Tuning a minibinder against a VOC family protein

The starting design is an 83-residue minibinder that rests its third and fourth helices on strands and loops of a VOC family protein from Bacillaceae. All structures and binding effects described here are computed predictions, not measurements.

Target sequence: MAYFTGLLQTNLYVKDINQASKWYQDILGFTIAADYGTTVILAFGDSPSYDEGKSGIPVLCLIESKDAEAGRNTTHPVLGISKEHCKDLYDELKKNDVEVEESPSHKGHFKFYDSDGNMLEAFCPGIYD

Starting design: SREARELIEAIQEVLSEYGEDSEEAKEIMSILYRLVSVEDPDELEALKKRLQALVNDFGQDHGVPRLRVQHLLRAIDNYVESR

Here is the predicted structure of the unmutated complex.
Amino acid sequence: MAYFTGLLQTNLYVKDINQASKWYQDILGFTIAADYGTTVILAFGDSPSYDEGKSGIPVLCLIESKDAEAGRNTTHPVLGISKEHCKDLYDELKKNDVEVEESPSHKGHFKFYDSDGNMLEAFCPGIYD
Amino acid sequence: SREARELIEAIQEVLSEYGEDSEEAKEIMSILYRLVSVEDPDELEALKKRLQALVNDFGQDHGVPRLRVQHLLRAIDNYVESR
Repeated sequence: MAYFTGLLQTNLYVKDINQASKWYQDILGFTIAADYGTTVILAFGDSPSYDEGKSGIPVLCLIESKDAEAGRNTTHPVLGISKEHCKDLYDELKKNDVEVEESPSHKGHFKFYDSDGNMLEAFCPGIYD
Repeated sequence: SREARELIEAIQEVLSEYGEDSEEAKEIMSILYRLVSVEDPDELEALKKRLQALVNDFGQDHGVPRLRVQHLLRAIDNYVESR
């Protein structure tokens, strides 16, 4: 019997919740599942109501912090690139002045940074098959 | 109202457990009591935002588990939507 049902959310700390939330929506295409002011729940697609993990659909949680925690993640999420964008996301992010990994060995697998310096990793499933 | 009492009780429970008698807890309750009595929609929205920020900061400062904090933030949101 498994103790856990899945990954519910990962937490990222940001200095300015409004700026970061806008950046995630505008640049990365997230949608807001819940806006609690200094805490914002982001969904990867259509924006269902946030249900505290009952649906089992994972989310990103942005948390405003005025202290040194903002932009200092010691682990990072790996985000799956949709099949439609596996060949063009890297270049699109560079075009939008996103800090991306220099010269990745495969454009479907690279690290990049959000507007607060949080590290994220993008990965297109199947590229190493 | 019943909804207001339920919200007050939920928030008080967390404040009592993690920071009874703290200045932060007193400010949260002050804003909460204003929230449940205000009639002006613009003031209601401003108090909601203030309360949610204070609850978030309390949680960070006093070590309240993240999901308990998020539960309260959602409860505040639901209360205001029910008004």

From binder helix 3, Gln52 lies against target Tyr36, Asn56 hydrogen-bonds to target Thr39, and Gln60 bonds to the backbone of target Glu64. From helix 4, Leu73, Arg74 and Asp77 gather around target Tyr36. Binder Arg66 reaches target Thr39 and Ile63, binder Gln70 reaches target Gln9 and Tyr50, and binder His71 and Arg74 meet target Glu52. Every mutation is made in the binder and judged against the working design, the best version so far.

1. Leu73 to Trp is predicted to diminish binding. On helix 4, leucine fits against target strand residues Tyr36 and Thr39, whereas the mutant cannot be placed reliably. The large indole may need more room than this site offers.

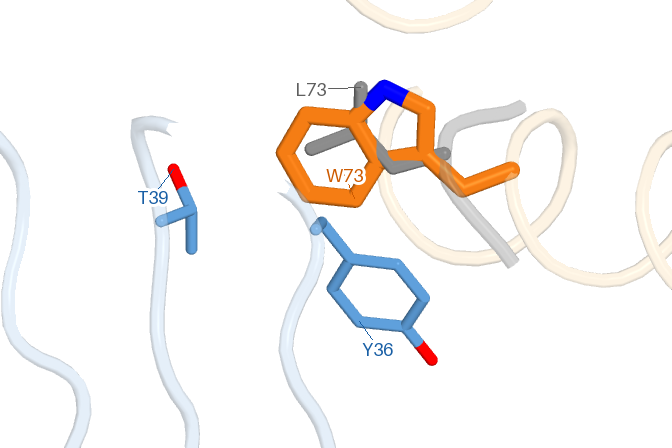
Leu73 to Trp beside target Tyr36 and Thr39, with the old side chain gray, the new one orange and target residues blue. Dashes in these pictures mark polar contacts in a single prediction; the text counts only contacts that most of the models share.

2. When Gln70 is changed to Tyr, the modelled interface deteriorates. The helix 4 glutamine hydrogen-bonds to target Gln9 and Tyr50. A rigid ring may be unable to mimic that flexible amide, although the mutant's position is too uncertain to tell.

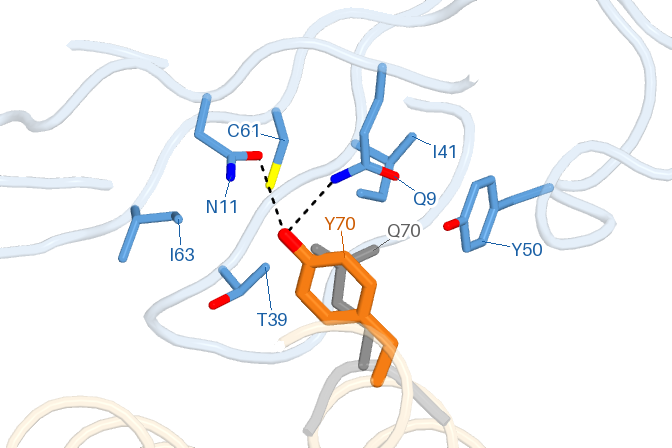
Gln70 to Tyr among target residues including Gln9, Asn11 and Tyr50.

3. Leu73 to Val diminishes predicted binding, and no dependable arrangement emerges. Valine is still hydrophobic, but it is shorter and less suited to a helix, so it may fall short of target Tyr36 and Thr39.

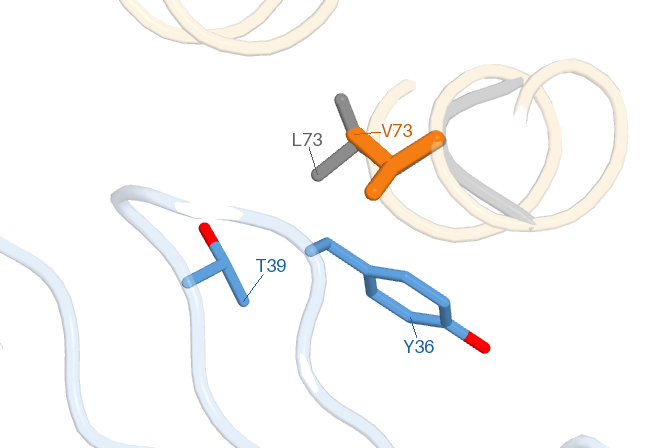
Leu73 to Val, overlaid on the earlier design's pose, with target Tyr36 and Thr39.

4. The modelled interface deteriorates with Leu73 to Asn, and the docking is again uncertain. Asparagine branches like leucine but offers a polar amide to target Tyr36 and Thr39. Together, these substitutions suggest that both shape and hydrophobicity matter. The starting design remains the working design.

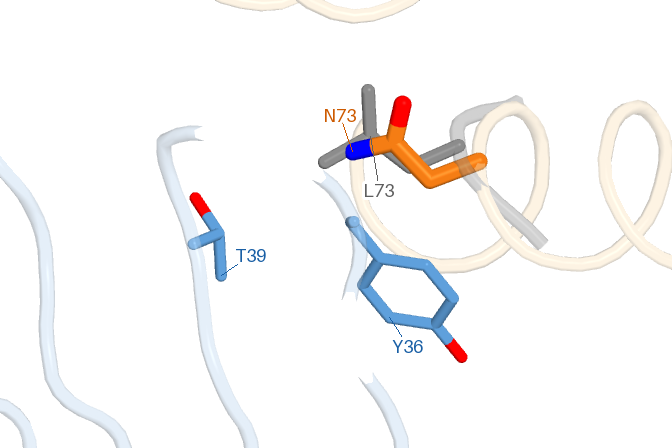
Leu73 to Asn next to target Tyr36 and Thr39.

5. Ala53 to Leu leaves predicted binding about the same. On helix 3, alanine only grazes target loop residue Thr38, while leucine settles against it. However, binder Asn56 trades its bond to target Thr39 for one to the target Glu64 backbone, and binder His71 and Leu73 lose their packing with target Glu52 and Thr39, respectively. Gains and losses may cancel, and alanine stays.

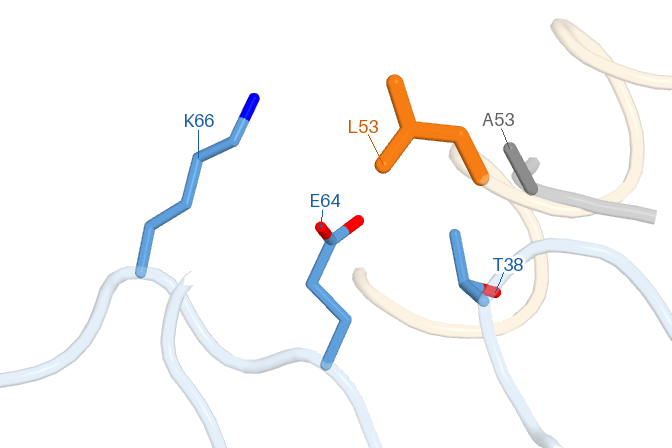
Ala53 to Leu with target Thr38, Glu64 and Lys66.

6. Arg74 to Lys is predicted to boost binding. At this helix 4 position, lysine preserves the packing against target Tyr36 and Glu52 and the hydrogen bond to the target Tyr50 backbone, but lacks arginine's salt bridge to Glu52. The contacts do not explain the gain. Lys74 enters the working design.

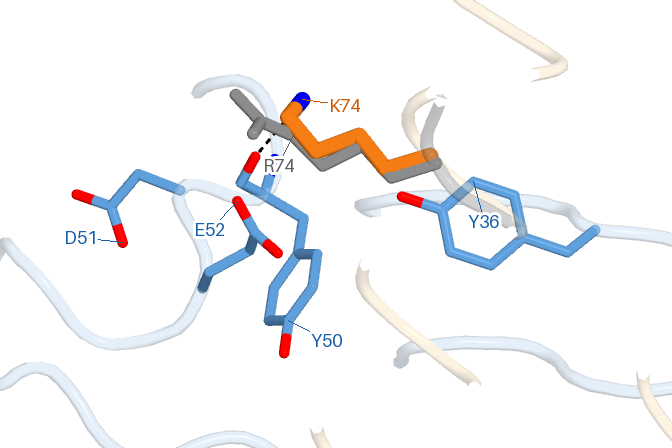
Arg74 to Lys with target Tyr36, Tyr50, Asp51 and Glu52.

7. With Ala53 to Met, the modelled interface deteriorates. Methionine, like alanine, merely brushes target Thr38. Binder Asn56 gains packing there, while binder Leu73 loses it at target Thr39. The Leu53 mutant shares that loss, so the difference may be that methionine makes no firm contact in return.

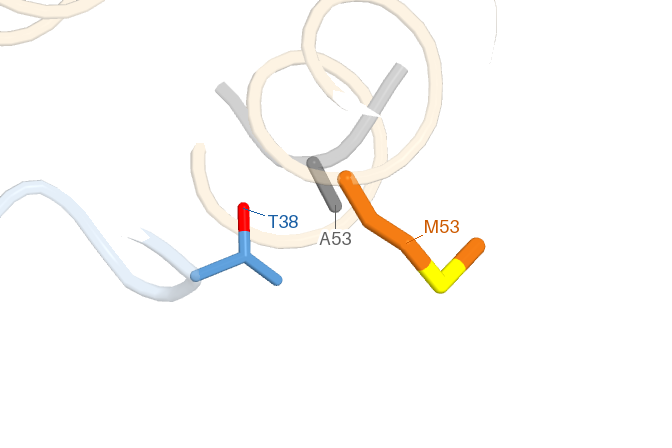
Ala53 to Met beside target Thr38.

8. Asp57 to Tyr is predicted to boost binding greatly. The helix 3 aspartate has no lasting partner on the target. Tyrosine hydrogen-bonds to target Glu64 and lies along Glu64, Ser65 and Lys66, where a strand runs into a loop. Its broad ring probably adds useful contact surface, and removing a negative charge near the glutamate may also help. Tyr57 is carried forward.

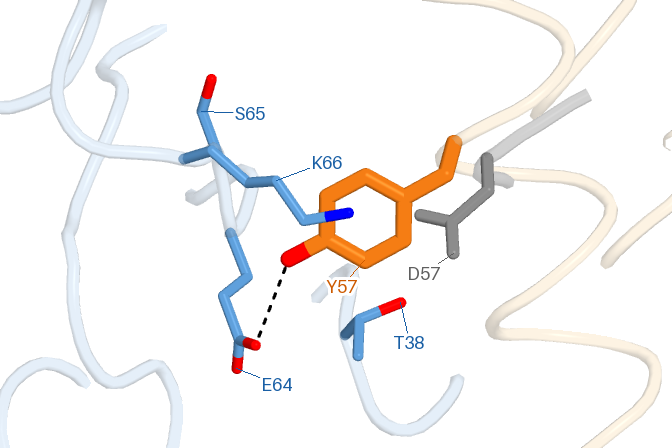
Asp57 to Tyr with target Thr38, Glu64, Ser65 and Lys66.

9. Changing His71 to Lys makes the modelled interface deteriorate sharply. The helix 4 histidine both rests on and hydrogen-bonds to target Glu52, whereas lysine hardly meets it. An opposite charge seems a poor substitute for a well-placed ring.

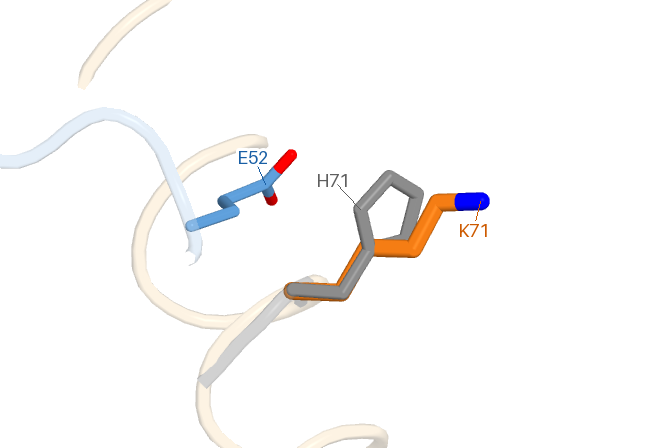
His71 to Lys beside target Glu52.

10. Asp77 to Tyr greatly diminishes predicted binding. Aspartate sits against target Tyr36 from helix 4, but the mutant has no trustworthy placement. A bulky ring here may crowd the target's tyrosine.

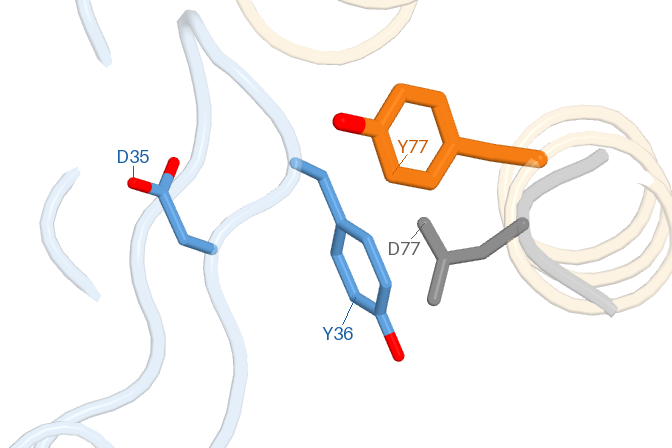
Asp77 to Tyr, overlaid on the earlier design's pose, with target Asp35 and Tyr36.

11. Gln52 to Ile is predicted to diminish binding severely. This helix 3 side chain leaves target Tyr36 for the adjoining loop residues Gly37 and Thr38. Binder Asn56 loses its hydrogen bonds to target Thr38 and Thr39, packing against Thr38 instead, and binder His71 loses its bond to target Glu52. New salt bridges from binder Asp61 and Lys74 to target Lys66 and Glu52, respectively, apparently cannot compensate.

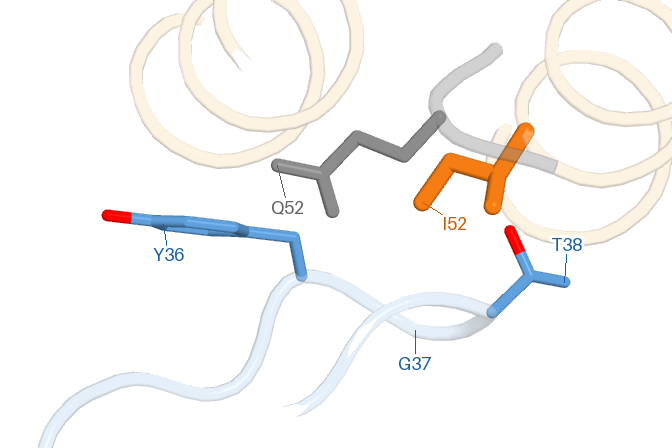
Gln52 to Ile with target Tyr36, Gly37 and Thr38.

12. After Leu67 to Val, predicted binding is essentially unchanged. The helix 4 leucine only skims target Gln9 and Tyr50, and valine makes no persistent contact, so there is probably little to lose. Leucine is retained.

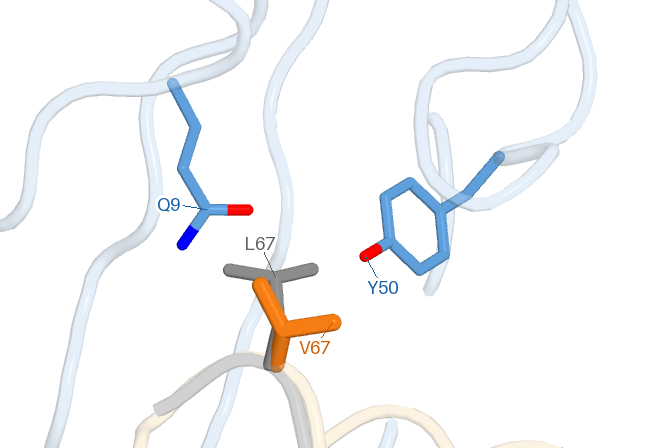
Leu67 to Val with target Gln9 and Tyr50.

13. With Asn56 to Tyr, the modelled interface deteriorates steeply. From helix 3, asparagine hydrogen-bonds to target Thr38, Thr39 and the Glu64 backbone. How the mutant docks is unresolved, but tyrosine is plausibly too large for this polar niche.

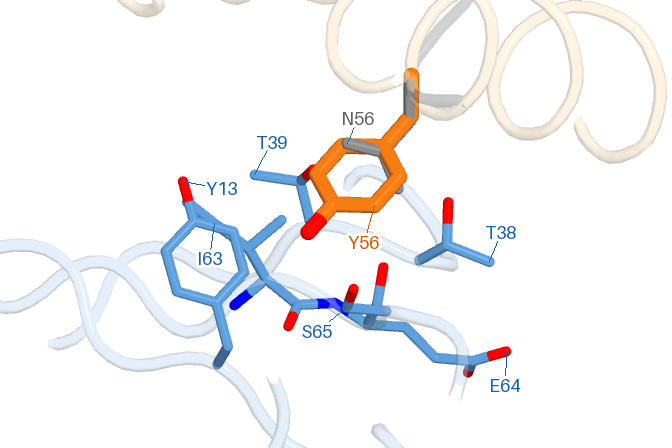
Asn56 to Tyr, overlaid on the earlier design's pose, with target residues including Thr38, Thr39 and Glu64.

14. Lys74 to Tyr is predicted to diminish binding. The ring lies against target Tyr50 and Glu52 but gives up lysine's contact with target Tyr36 and its bond to the Tyr50 backbone. Binder Tyr57 also loses packing with target Glu64. The backbone bond, which both arginine and lysine provide, may be the important loss.

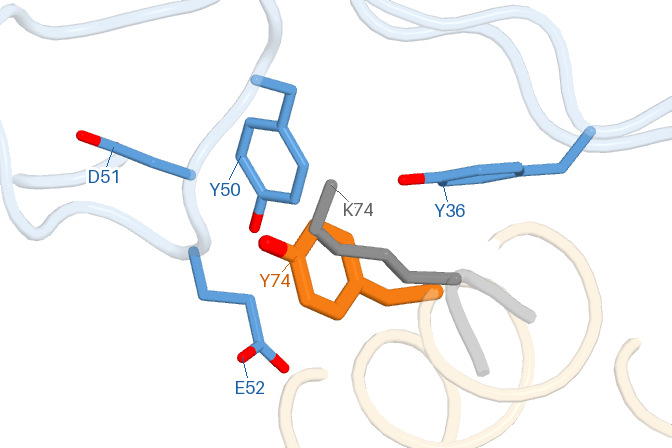
Lys74 to Tyr with target Tyr36, Tyr50, Asp51 and Glu52.

15. When Gln52 is changed to Phe, the modelled interface improves. Phenylalanine keeps the contact with target Tyr36, and an aromatic ring probably complements that residue better than an amide does. Elsewhere, binder Gln70 gains packing with target Tyr50, while binder Lys74 loses it with target Tyr36. Phe52 joins the working design.

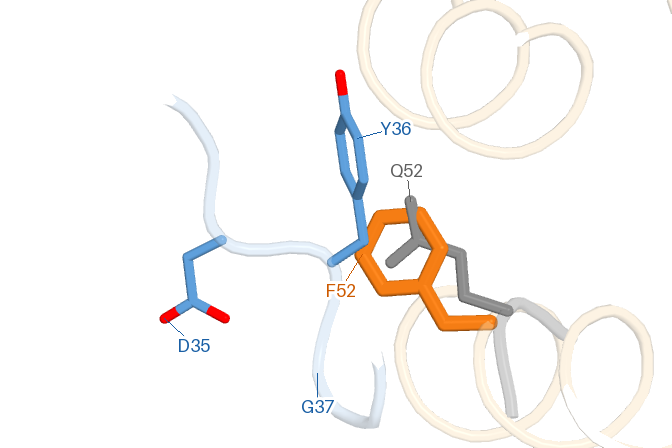
Gln52 to Phe with target Asp35, Tyr36 and Gly37.

16. Phe52 to Asn diminishes predicted binding. Asparagine bonds to the backbone of target Tyr36 instead of packing against the residue. Binder Gln60 gains contact with target Ser65, and target Lys66 exchanges packing with binder Tyr57 for a salt bridge with binder Asp61. As with isoleucine, giving up the Tyr36 packing appears costly.

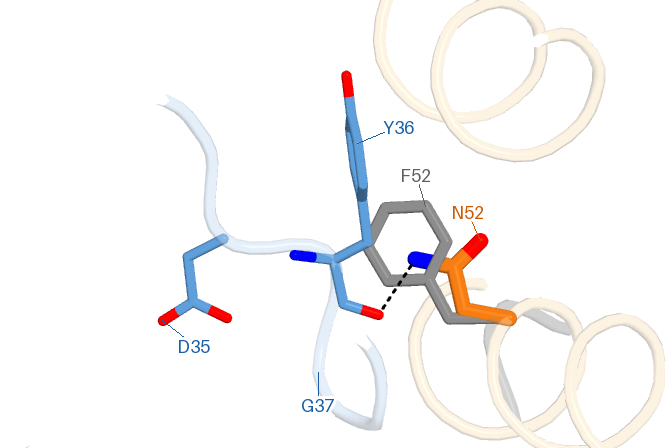
Phe52 to Asn with target Asp35, Tyr36 and Gly37.

17. Arg66 to Gln makes little difference to predicted binding. This helix 4 position still leans on target Ile63, but both it and binder Asn56 lose their hydrogen bonds to target Thr39. The shifts around target Ser65 and Lys66 seen in the previous mutant recur and may offset the loss. Arginine stays.

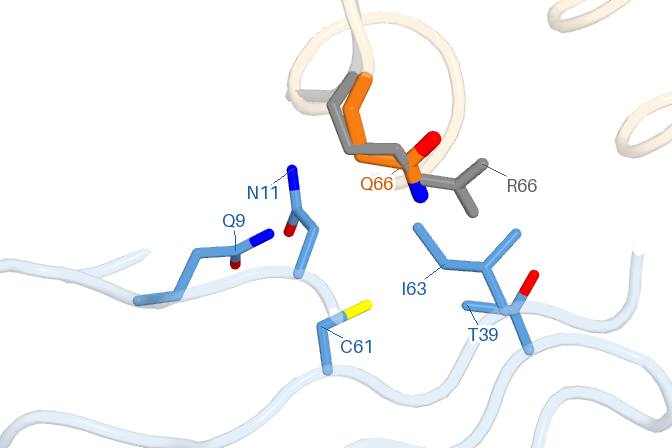
Arg66 to Gln among target residues including Thr39 and Ile63.

The best design overall combines Gln52 to Phe, Asp57 to Tyr and Arg74 to Lys. Its interface is modelled with confidence, and it is predicted to bind far better than the starting design.

Final design: SREARELIEAIQEVLSEYGEDSEEAKEIMSILYRLVSVEDPDELEALKKRLFALVNYFGQDHGVPRLRVQHLLKAIDNYVESR

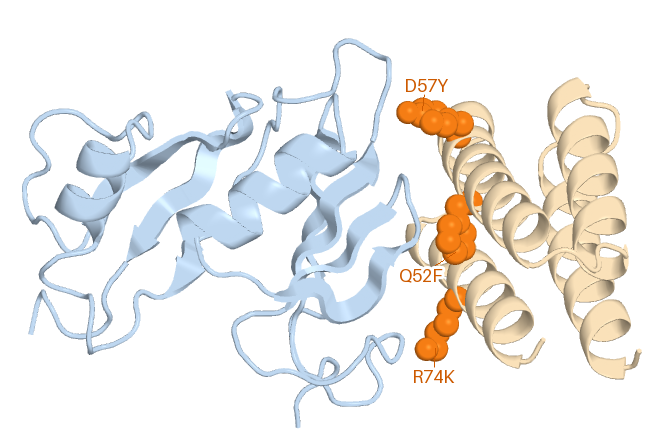
The final complex, with the target pale blue, the binder pale orange and the changed side chains Phe52, Tyr57 and Lys74 as orange spheres.

The predictions favor a binder that surrounds target Tyr36 with an aromatic ring at position 52, leucine at 73 and a compact residue such as aspartate at 77, and that lays a tyrosine from position 57 along target Glu64 to Lys66. They also favor well-fitted hydrogen bonding: binder Asn56 to target Thr38, Thr39 and the Glu64 backbone, binder Gln70 to target Gln9 and Tyr50, binder His71 to target Glu52, and binder Lys74 to the target Tyr50 backbone.

In the models, the binder tolerates leucine at 53, glutamine at 66 and valine at 67 without clear benefit. The predictions argue against tyrosine at 56, 70, 74 or 77, isoleucine or asparagine at 52, methionine at 53, lysine at 71, and larger, smaller or polar replacements for Leu73. Added bulk helps most where an unengaged side chain can reach more of the target, and it is generally disfavored where it displaces established hydrogen bonds.